Q: The target is an iron-binding zinc finger CDGSH type domain-containing protein from Methanosarcinaceae.

Target sequence: MGEEKKPVIKVSKDGPFIVKDLKTIRNSKGVFIETSPFMALCRCGDTENKPFCDGAHLHNDFSGKKETGKYPDKIESFEGKEIIIHDNRAVCSHIGHCILKLPGVFMKGEKPWIDPDASDPEEIARVIRTCPSGALSYTFKGLLHKDYPHDPEIFMVKNGPYHAIGGIELEDKEGARPETLDHYALCRCGKSKNKPFCDGKHIETEFKDRIN

Starting binder: GLRELGRKILRIFRGEDDLETAYYIVENLLRAYPPDIARFAARRAKDIIENARSREERLREAEELARELERRENQ

Computed backbone of the complex, before any changes:
């Protein structure tokens, strides 16, 4: 019996993410964090030992509840002649370093901010496949591409969410499901209105993780 | 210090109804402490969760653990 155990992230009620059998966590500096078969990762924003839960959520009025109706999953599609680029704005996107490779395609701050015809469609596809947030997908030659192979990993964005990469199962009794199963971003600042998913509130609230 | 560790452990036992989750929170809290203290406290927390017969007994045992940690800080 040589099968590896598949990792799982469980969303506890008004508490941490319980992470089982995940072997790889990297911080924003690329340093591997020591793991164990069961981990409790802070999502309230106030642990004194980031990323590990220390019980702070029990006295800071943290609620794990999603604010209904404010951030439904919304995919906006940008149709090019050869490739369609899909952007899921309901999943927090921290893809700045990826999209800088194609500034003619991904024009931050513009409307429309994506031009699918500004570069070779195979290069666009390659860049999208390297973005860990799961907010971007594409349709090329009639096939939708939104799930990309990667070993299971949590990447801790500097002062931002956990990026869950490589198809880690998310278990939530309240039914939260990521739009893209291979990649999703989990709130760790405690302030997302689309919990358990990141919605960018960490930027507005100036969430800091100084121990990285 | 160790007094604060004891206080945090007791708060976790008081506030977390899911005992498996409570143990994992304690175990992860202990990552910030020296290995000998971490092993001692983790063993005691696990024993409390596995062996206490009621919530009242669990909290009493958690209070004793907190007092023992405080005593170790004062030595």
């Amino acid at each position: 019996m040589g099968e590896e155990k598949k990792p799982v992230i469980k969303v506890s009620k008004d508490g941490p993410f319980i992470v089982k059998d995940l072997k790889t966590i990297r911080n924003s500096k690329g340093v591997f964090i020591e793991t164990s078969p069961f981990m409790a990762l802070c999502r309230c924003g106030d642990t004194e030992n980031k990323p590990f839960c220390d019980g702070a959520h029990l006295h800071n009025d943290f609620s794990g509840k999603k604010e209904t109706g404010k951030y439904p999953d919304k995919i906006e599609s940008f149709e090019g002649k050869e490739i369609i680029i899909h952007d899921n704005r309901a999943v927090c996107s921290h893809i700045g370093h990826c999209i800088l490779k194609l500034p003619g395609v991904f024009m931050k701050g513009e409307k429309p901010w994506i031009d699918p015809d500004a570069s070779d469609p195979e290069e666009i596809a390659r860049v999208i496949r390297t973005c860990p947030s799961g907010a971007l997908s594409y349709t090329f030659k009639g096939l939708l591409h939104k799930d990309y192979p990667h070993d299971p990993e949590i990447f801790m964005v500097k002062n931002g969410p956990y990026h869950a990469i490589g198809g880690i199962e998310l278990e939530d009794k309240e039914g939260a499901r990521p739009e893209t199963l291979d990649h999703y971003a989990l709130c760790r600042c405690g302030k997302s209105k689309n919990k358990p998913f990141c919605d960018g509130k960490h930027i507005e609230t100036e969430f800091k993780d100084r121990i990285n | 210090g160790l007094r604060e560790l004891g206080r945090k452990i007791l708060r976790i036992f008081r506030g977390e109804d899911d005992l498996e989750t409570a143990y994992y929170i304690v175990e992860n809290l202990l990552r910030a402490y020296p290995p000998d203290i971490a092993r001692f406290a983790a063993r005691r927390a696990k024993d409390i969760i596995e062996n206490a017969r009621s919530r009242e007994e669990r909290l009493r045992e958690a209070e004793e653990l907190a007092r023992e940690l405080e005593r170790r800080e004062n030595q």

All structures and binding effects here are computed predictions, not experimental measurements.

What does the binder edit N28→S do?

A: It is predicted to be highly advantageous, and the design becomes the current lead. In the binder's second helix, N28 lies against target M39, A40 and F52 and hydrogen-bonds to the A40 backbone. Serine keeps that bond and adds one to the backbone of target C53. Its smaller polar side chain probably fits this site more easily.

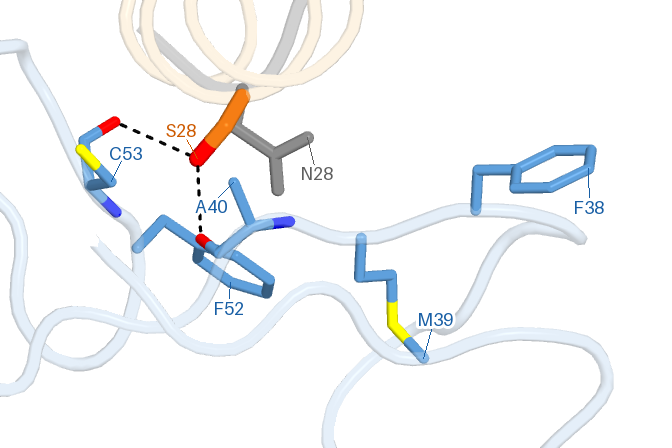
N28→S beside target M39, A40, F52 and C53, with the old side chain gray, the new one orange and the target blue. These views use one predicted model apiece and draw its polar contacts as dashes; a bond that most other predictions lack is treated as absent in the text.

Q: What about E4→Y/S28→V?

A: The pair is predicted to be severely damaging, and no reliable complex emerges. Tyrosine removes a negative charge near target E48, while valine lacks the hydroxyl that serine offers the target backbone. Either edit could be responsible.

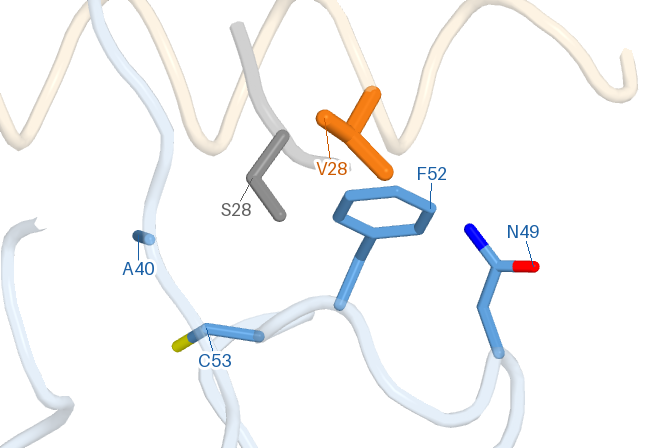
S28→V near target A40, F52 and C53.

Q: How does I12→L/I25→V fare?

A: This step is predicted to be damaging. Binder residue 12, in the first helix, still meets target L58, and residue 25, in the second, still meets target P16 and C53. With the same partners on both sides, the contacts do not explain the loss.

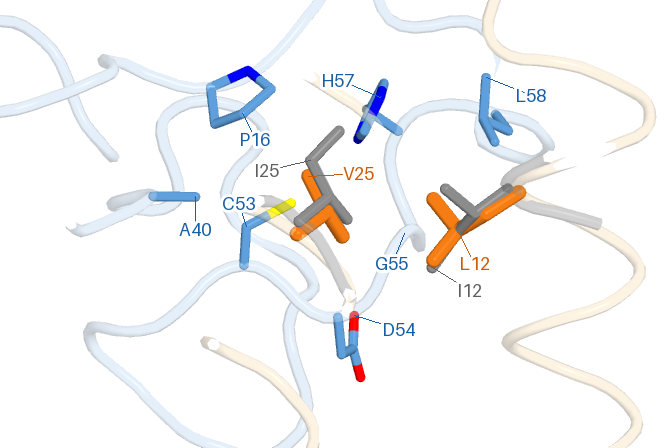
I12→L/I25→V among target P16, C53 and L58.

Q: And I12→H/E16→I/Y24→F?

A: Heavy damage is predicted, with the binder's placement left uncertain. Histidine puts a polar ring where I12 meets hydrophobic target L58, which may be unfavorable. However, the binder's loop residue 16 also loses its charge and Y24 its hydroxyl, so no cause is isolated.

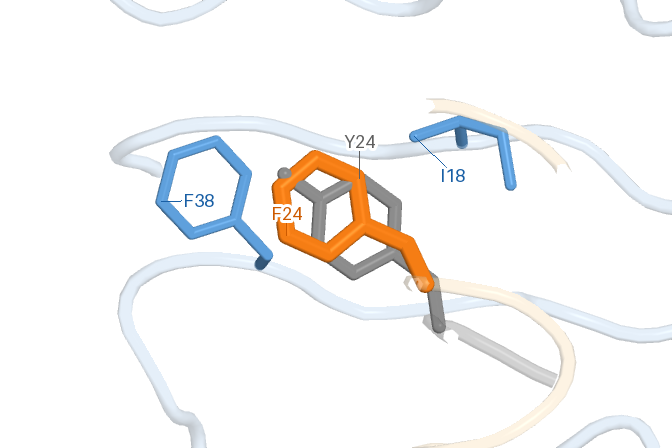
Y24→F beside target I18 and F38.

Q: What happens with E4→K/S28→A/L29→F?

A: The combination is predicted to be very damaging, and yields no dependable binding arrangement. Lysine could in principle attract target E48, but alanine removes the hydroxyl at binder position 28, and phenylalanine adds bulk where L29 meets target C53 and D54.

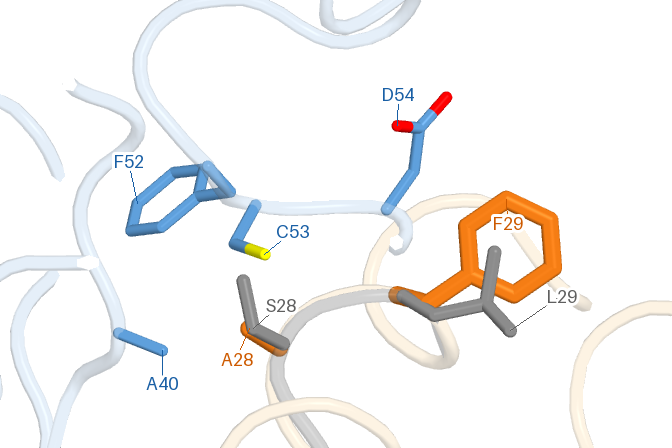
S28→A/L29→F near target A40, F52, C53 and D54.

Q: Does A66→M make a difference?

A: It is predicted to be tolerated, with essentially no change. Neither side chain makes lasting contact with the target from this spot in the binder's fourth helix. The current lead keeps alanine.

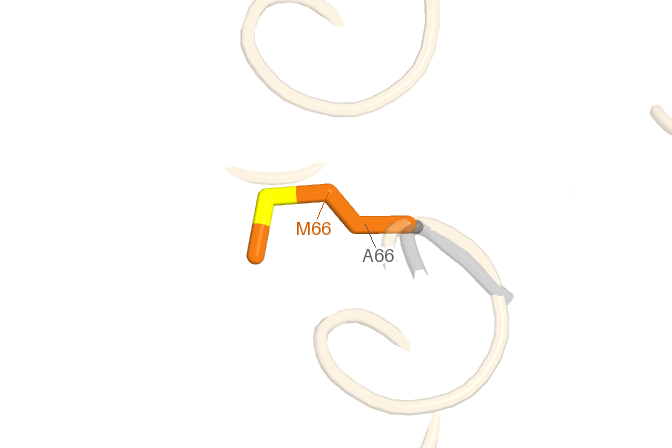
A66→M, with no target residue close enough to be drawn.

Q: What comes of E16→M/S28→T/L29→V?

A: These edits are predicted to be strongly damaging. Methionine rests against target L58, which glutamate only grazes. Threonine keeps the bond to target A40, but binder positions 28 and 29 both lose their bonds to the target C53 backbone. Binder K8 also loses its salt bridge to target E48. Side chains that branch close to the backbone, as threonine and valine do, may sit poorly in this stretch of helix.

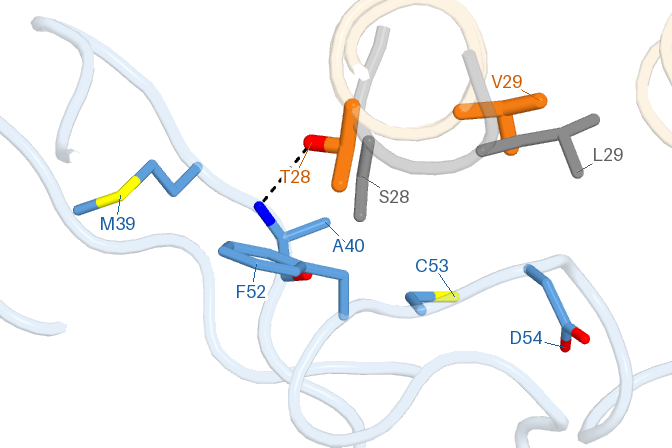
S28→T/L29→V beside target A40, F52, C53 and D54.

Q: And S28→N/L29→Y?

A: The step is predicted to be badly damaging, and the binder finds no convincing position. It restores the less favored asparagine and brings a large ring toward target C53 and D54, so both edits may contribute.

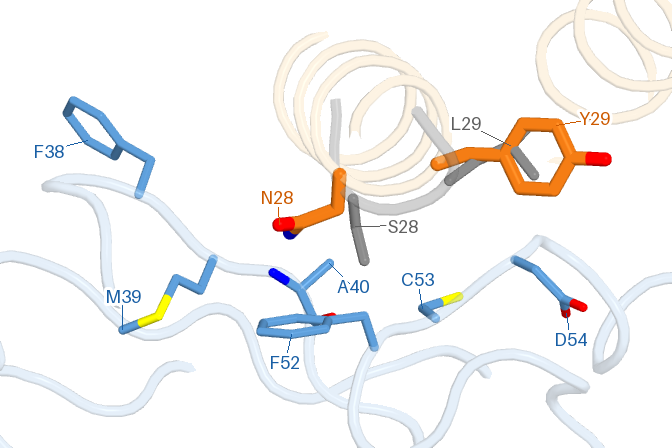
S28→N/L29→Y near target A40, F52, C53 and D54.

Q: What is the effect of K8→E/G15→I?

A: It is predicted to be damaging. In the binder's first helix, K8 forms salt bridges with target E48 and D54. Glutamate gives these up and hydrogen-bonds to target H59 instead. Isoleucine makes fuller contact with target L58 than glycine does, but binder L29 loses its backbone bond to target C53.

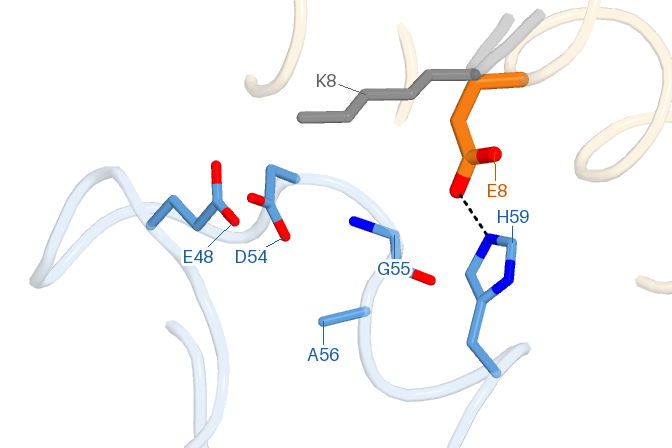
K8→E among target E48, D54 and H59.

Q: How about L29→R/R31→E?

A: Severe damage is the prediction, with no trustworthy complex to inspect. Arginine puts a charge in place of the leucine against target D54. Glutamate replaces binder R31, which hydrogen-bonds to target S36 and the E34 backbone, and it might be repelled by that acidic residue.

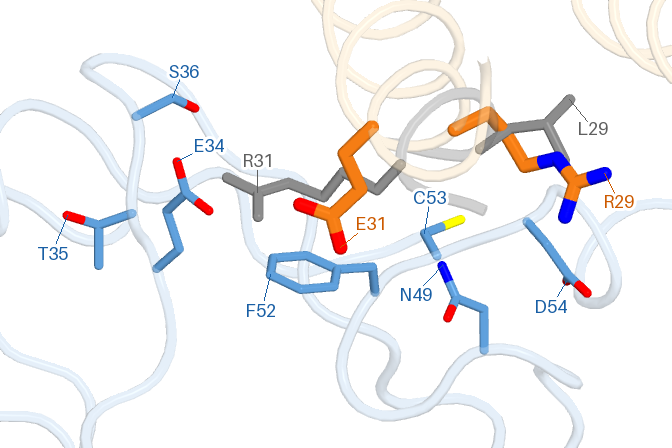
L29→R/R31→E near target E34, S36, F52 and D54.

Q: What does Y24→A do?

A: It is predicted to be tolerated, and the current lead stands. Tyrosine lies against target I18 and F38, whereas alanine reaches only I18. Binder E20 moves against F38 and forms a salt bridge with target K20, perhaps compensating. Binder S28 trades its bond to target C53 for contact with F52, so neither that bond nor the tyrosine ring appears essential.

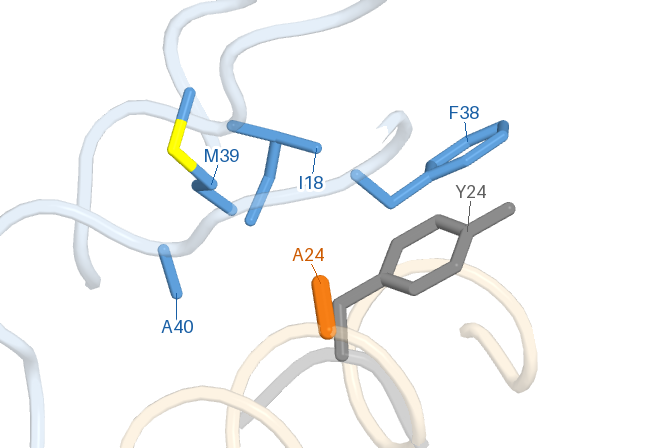
Y24→A beside target I18 and F38.

Q: And K8→E by itself?

A: Alone, it is predicted to be damaging. The salt bridges to target E48 and D54 again give way to a bond with target H59. This isolates the charge reversal and suggests that the acidic patch prefers a positive partner.

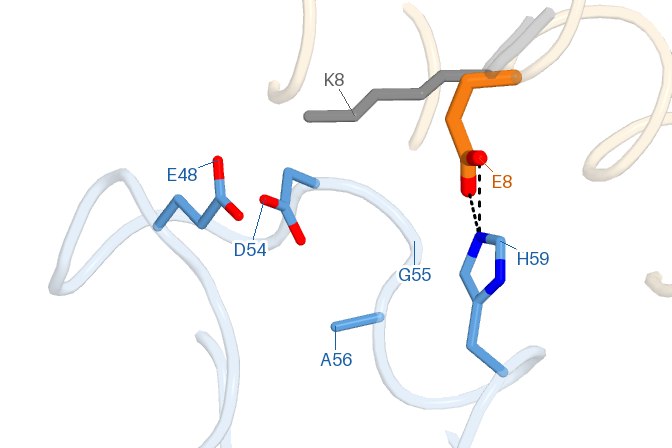
K8→E near target E48, D54 and H59.

Q: What about E4→N?

A: This edit is predicted to be tolerated, with no clear gain, and is not carried forward. Asparagine removes the like charge near target E48 but scarcely reaches that residue. Any repulsion there seems to matter little.

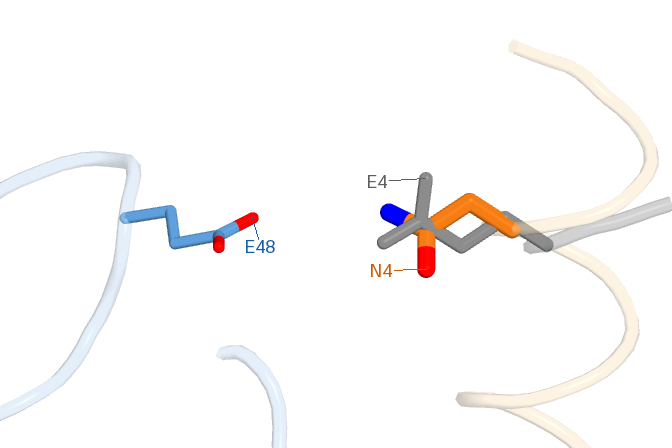
E4→N near target E48.

Q: How does L29→F fare alone?

A: It is predicted to be highly damaging. The ring lies against target C53 and D54, but binder positions 28 and 29 lose their hydrogen bonds to C53, and binder I12 loses contact with target L58. A rigid ring probably shifts how the helices sit, which may also help explain the earlier combinations with aromatics here.

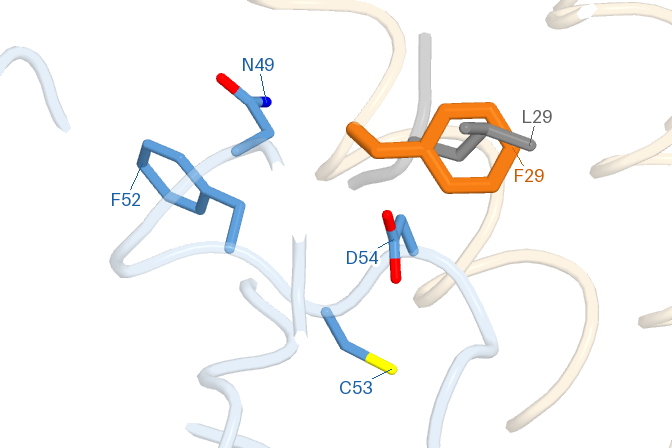
L29→F beside target C53 and D54.

Q: What follows from E16→V/Y24→T?

A: The pair is predicted to be advantageous and becomes the current lead. Valine gives target L58 a hydrophobic partner in place of a charged one. Threonine keeps tyrosine's contacts with target I18 and F38 and adds M39 and A40, perhaps because a smaller residue lets the helix settle closer. Neither edit is tested alone, so the credit cannot be divided.

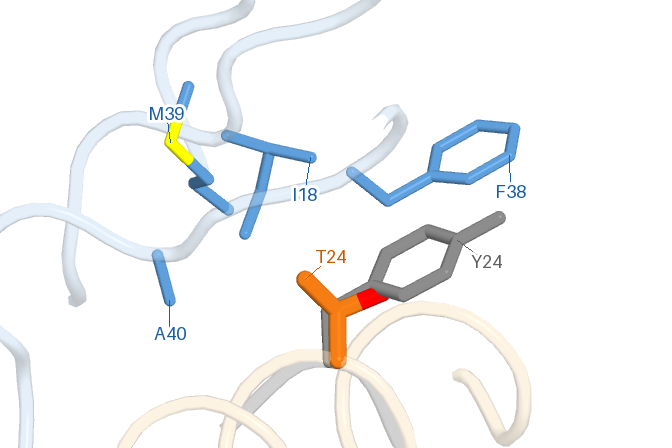
Y24→T beside target I18, F38, M39 and A40.

Q: What does A32→T do?

A: It is predicted to be damaging. At the end of the binder's second helix, threonine touches target N49 just as alanine does, while binder L29 loses its backbone bond to target C53. With these neighbors, the extra bulk may nudge the helix without earning a new interaction.

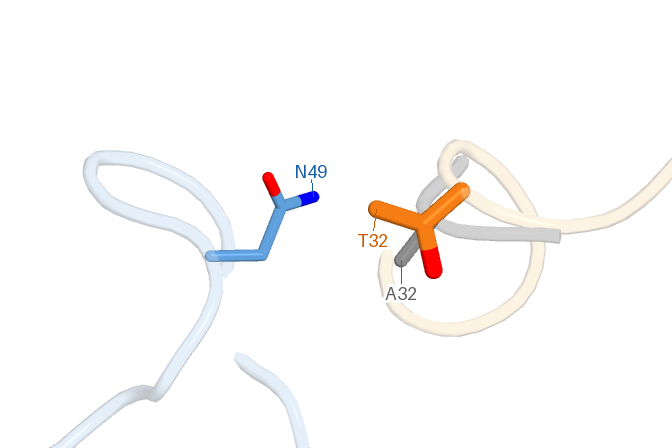
A32→T beside target N49.

Q: And L29→M/R31→L/A32→T?

A: Together they are predicted to be advantageous, making this the current lead. Methionine lies against target N49 and D54, without the backbone bond to C53. Leucine exchanges arginine's hydrogen bonds for close contact with target E34 and T35, and keeps F52. Threonine now hydrogen-bonds to target N49 and touches F52. Binder K8 also gains a bond to N49, and binder R11 a salt bridge to D54, although some contacts with target I18 and L58 disappear. Since A32→T alone is unfavorable, its effect may depend on its neighbors, or the other edits may outweigh it.

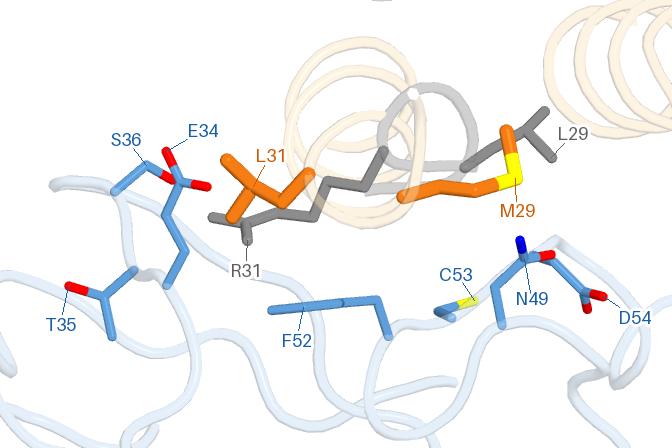
L29→M/R31→L among target E34, T35, N49, F52 and D54.

Q: Which design is best overall?

A: The one carrying E16→V/Y24→T/N28→S/L29→M/R31→L/A32→T. It is predicted to be far better than the start, with a confidently modelled interface.

Final binder: GLRELGRKILRIFRGVDDLETAYTIVESMLLTYPPDIARFAARRAKDIIENARSREERLREAEELARELERRENQ

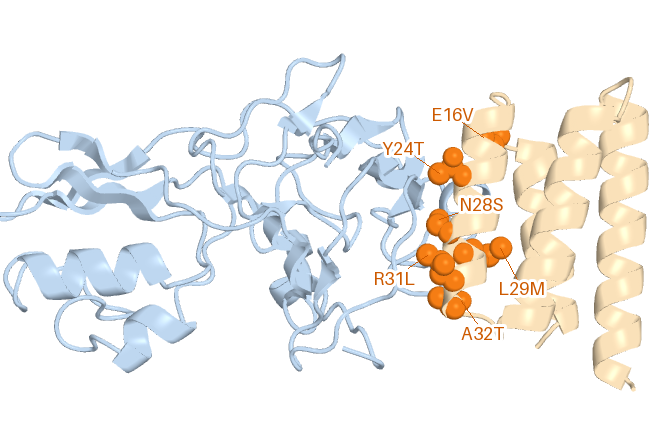
The final complex, with the target pale blue, the binder pale orange and the changed side chains as orange spheres.

Q: What does this target want from a binder?

A: The predictions favor a small polar residue at binder position 28, with serine bonding to the target A40 backbone beside M39 and F52. They also favor positive charge facing the acidic patch, with binder K8 pairing with target E48 and D54, and binder R11 with D54.

Around these, the favored design uses moderately sized side chains: binder I25 against target P16, A40 and C53, binder I12 against target D54, binder V16 against target L58, and binder T24 against target F38 and M39. Binder M29, L31 and T32 cover target E34, T35, N49, F52 and D54, and are supported only as a set.

The predictions argue against glutamate at binder position 8, an aromatic ring at 29, and threonine at 32 without its accompanying edits. Every combination that replaces serine 28 also fares badly, while the single edits at 4 and 66 offer no predicted gain.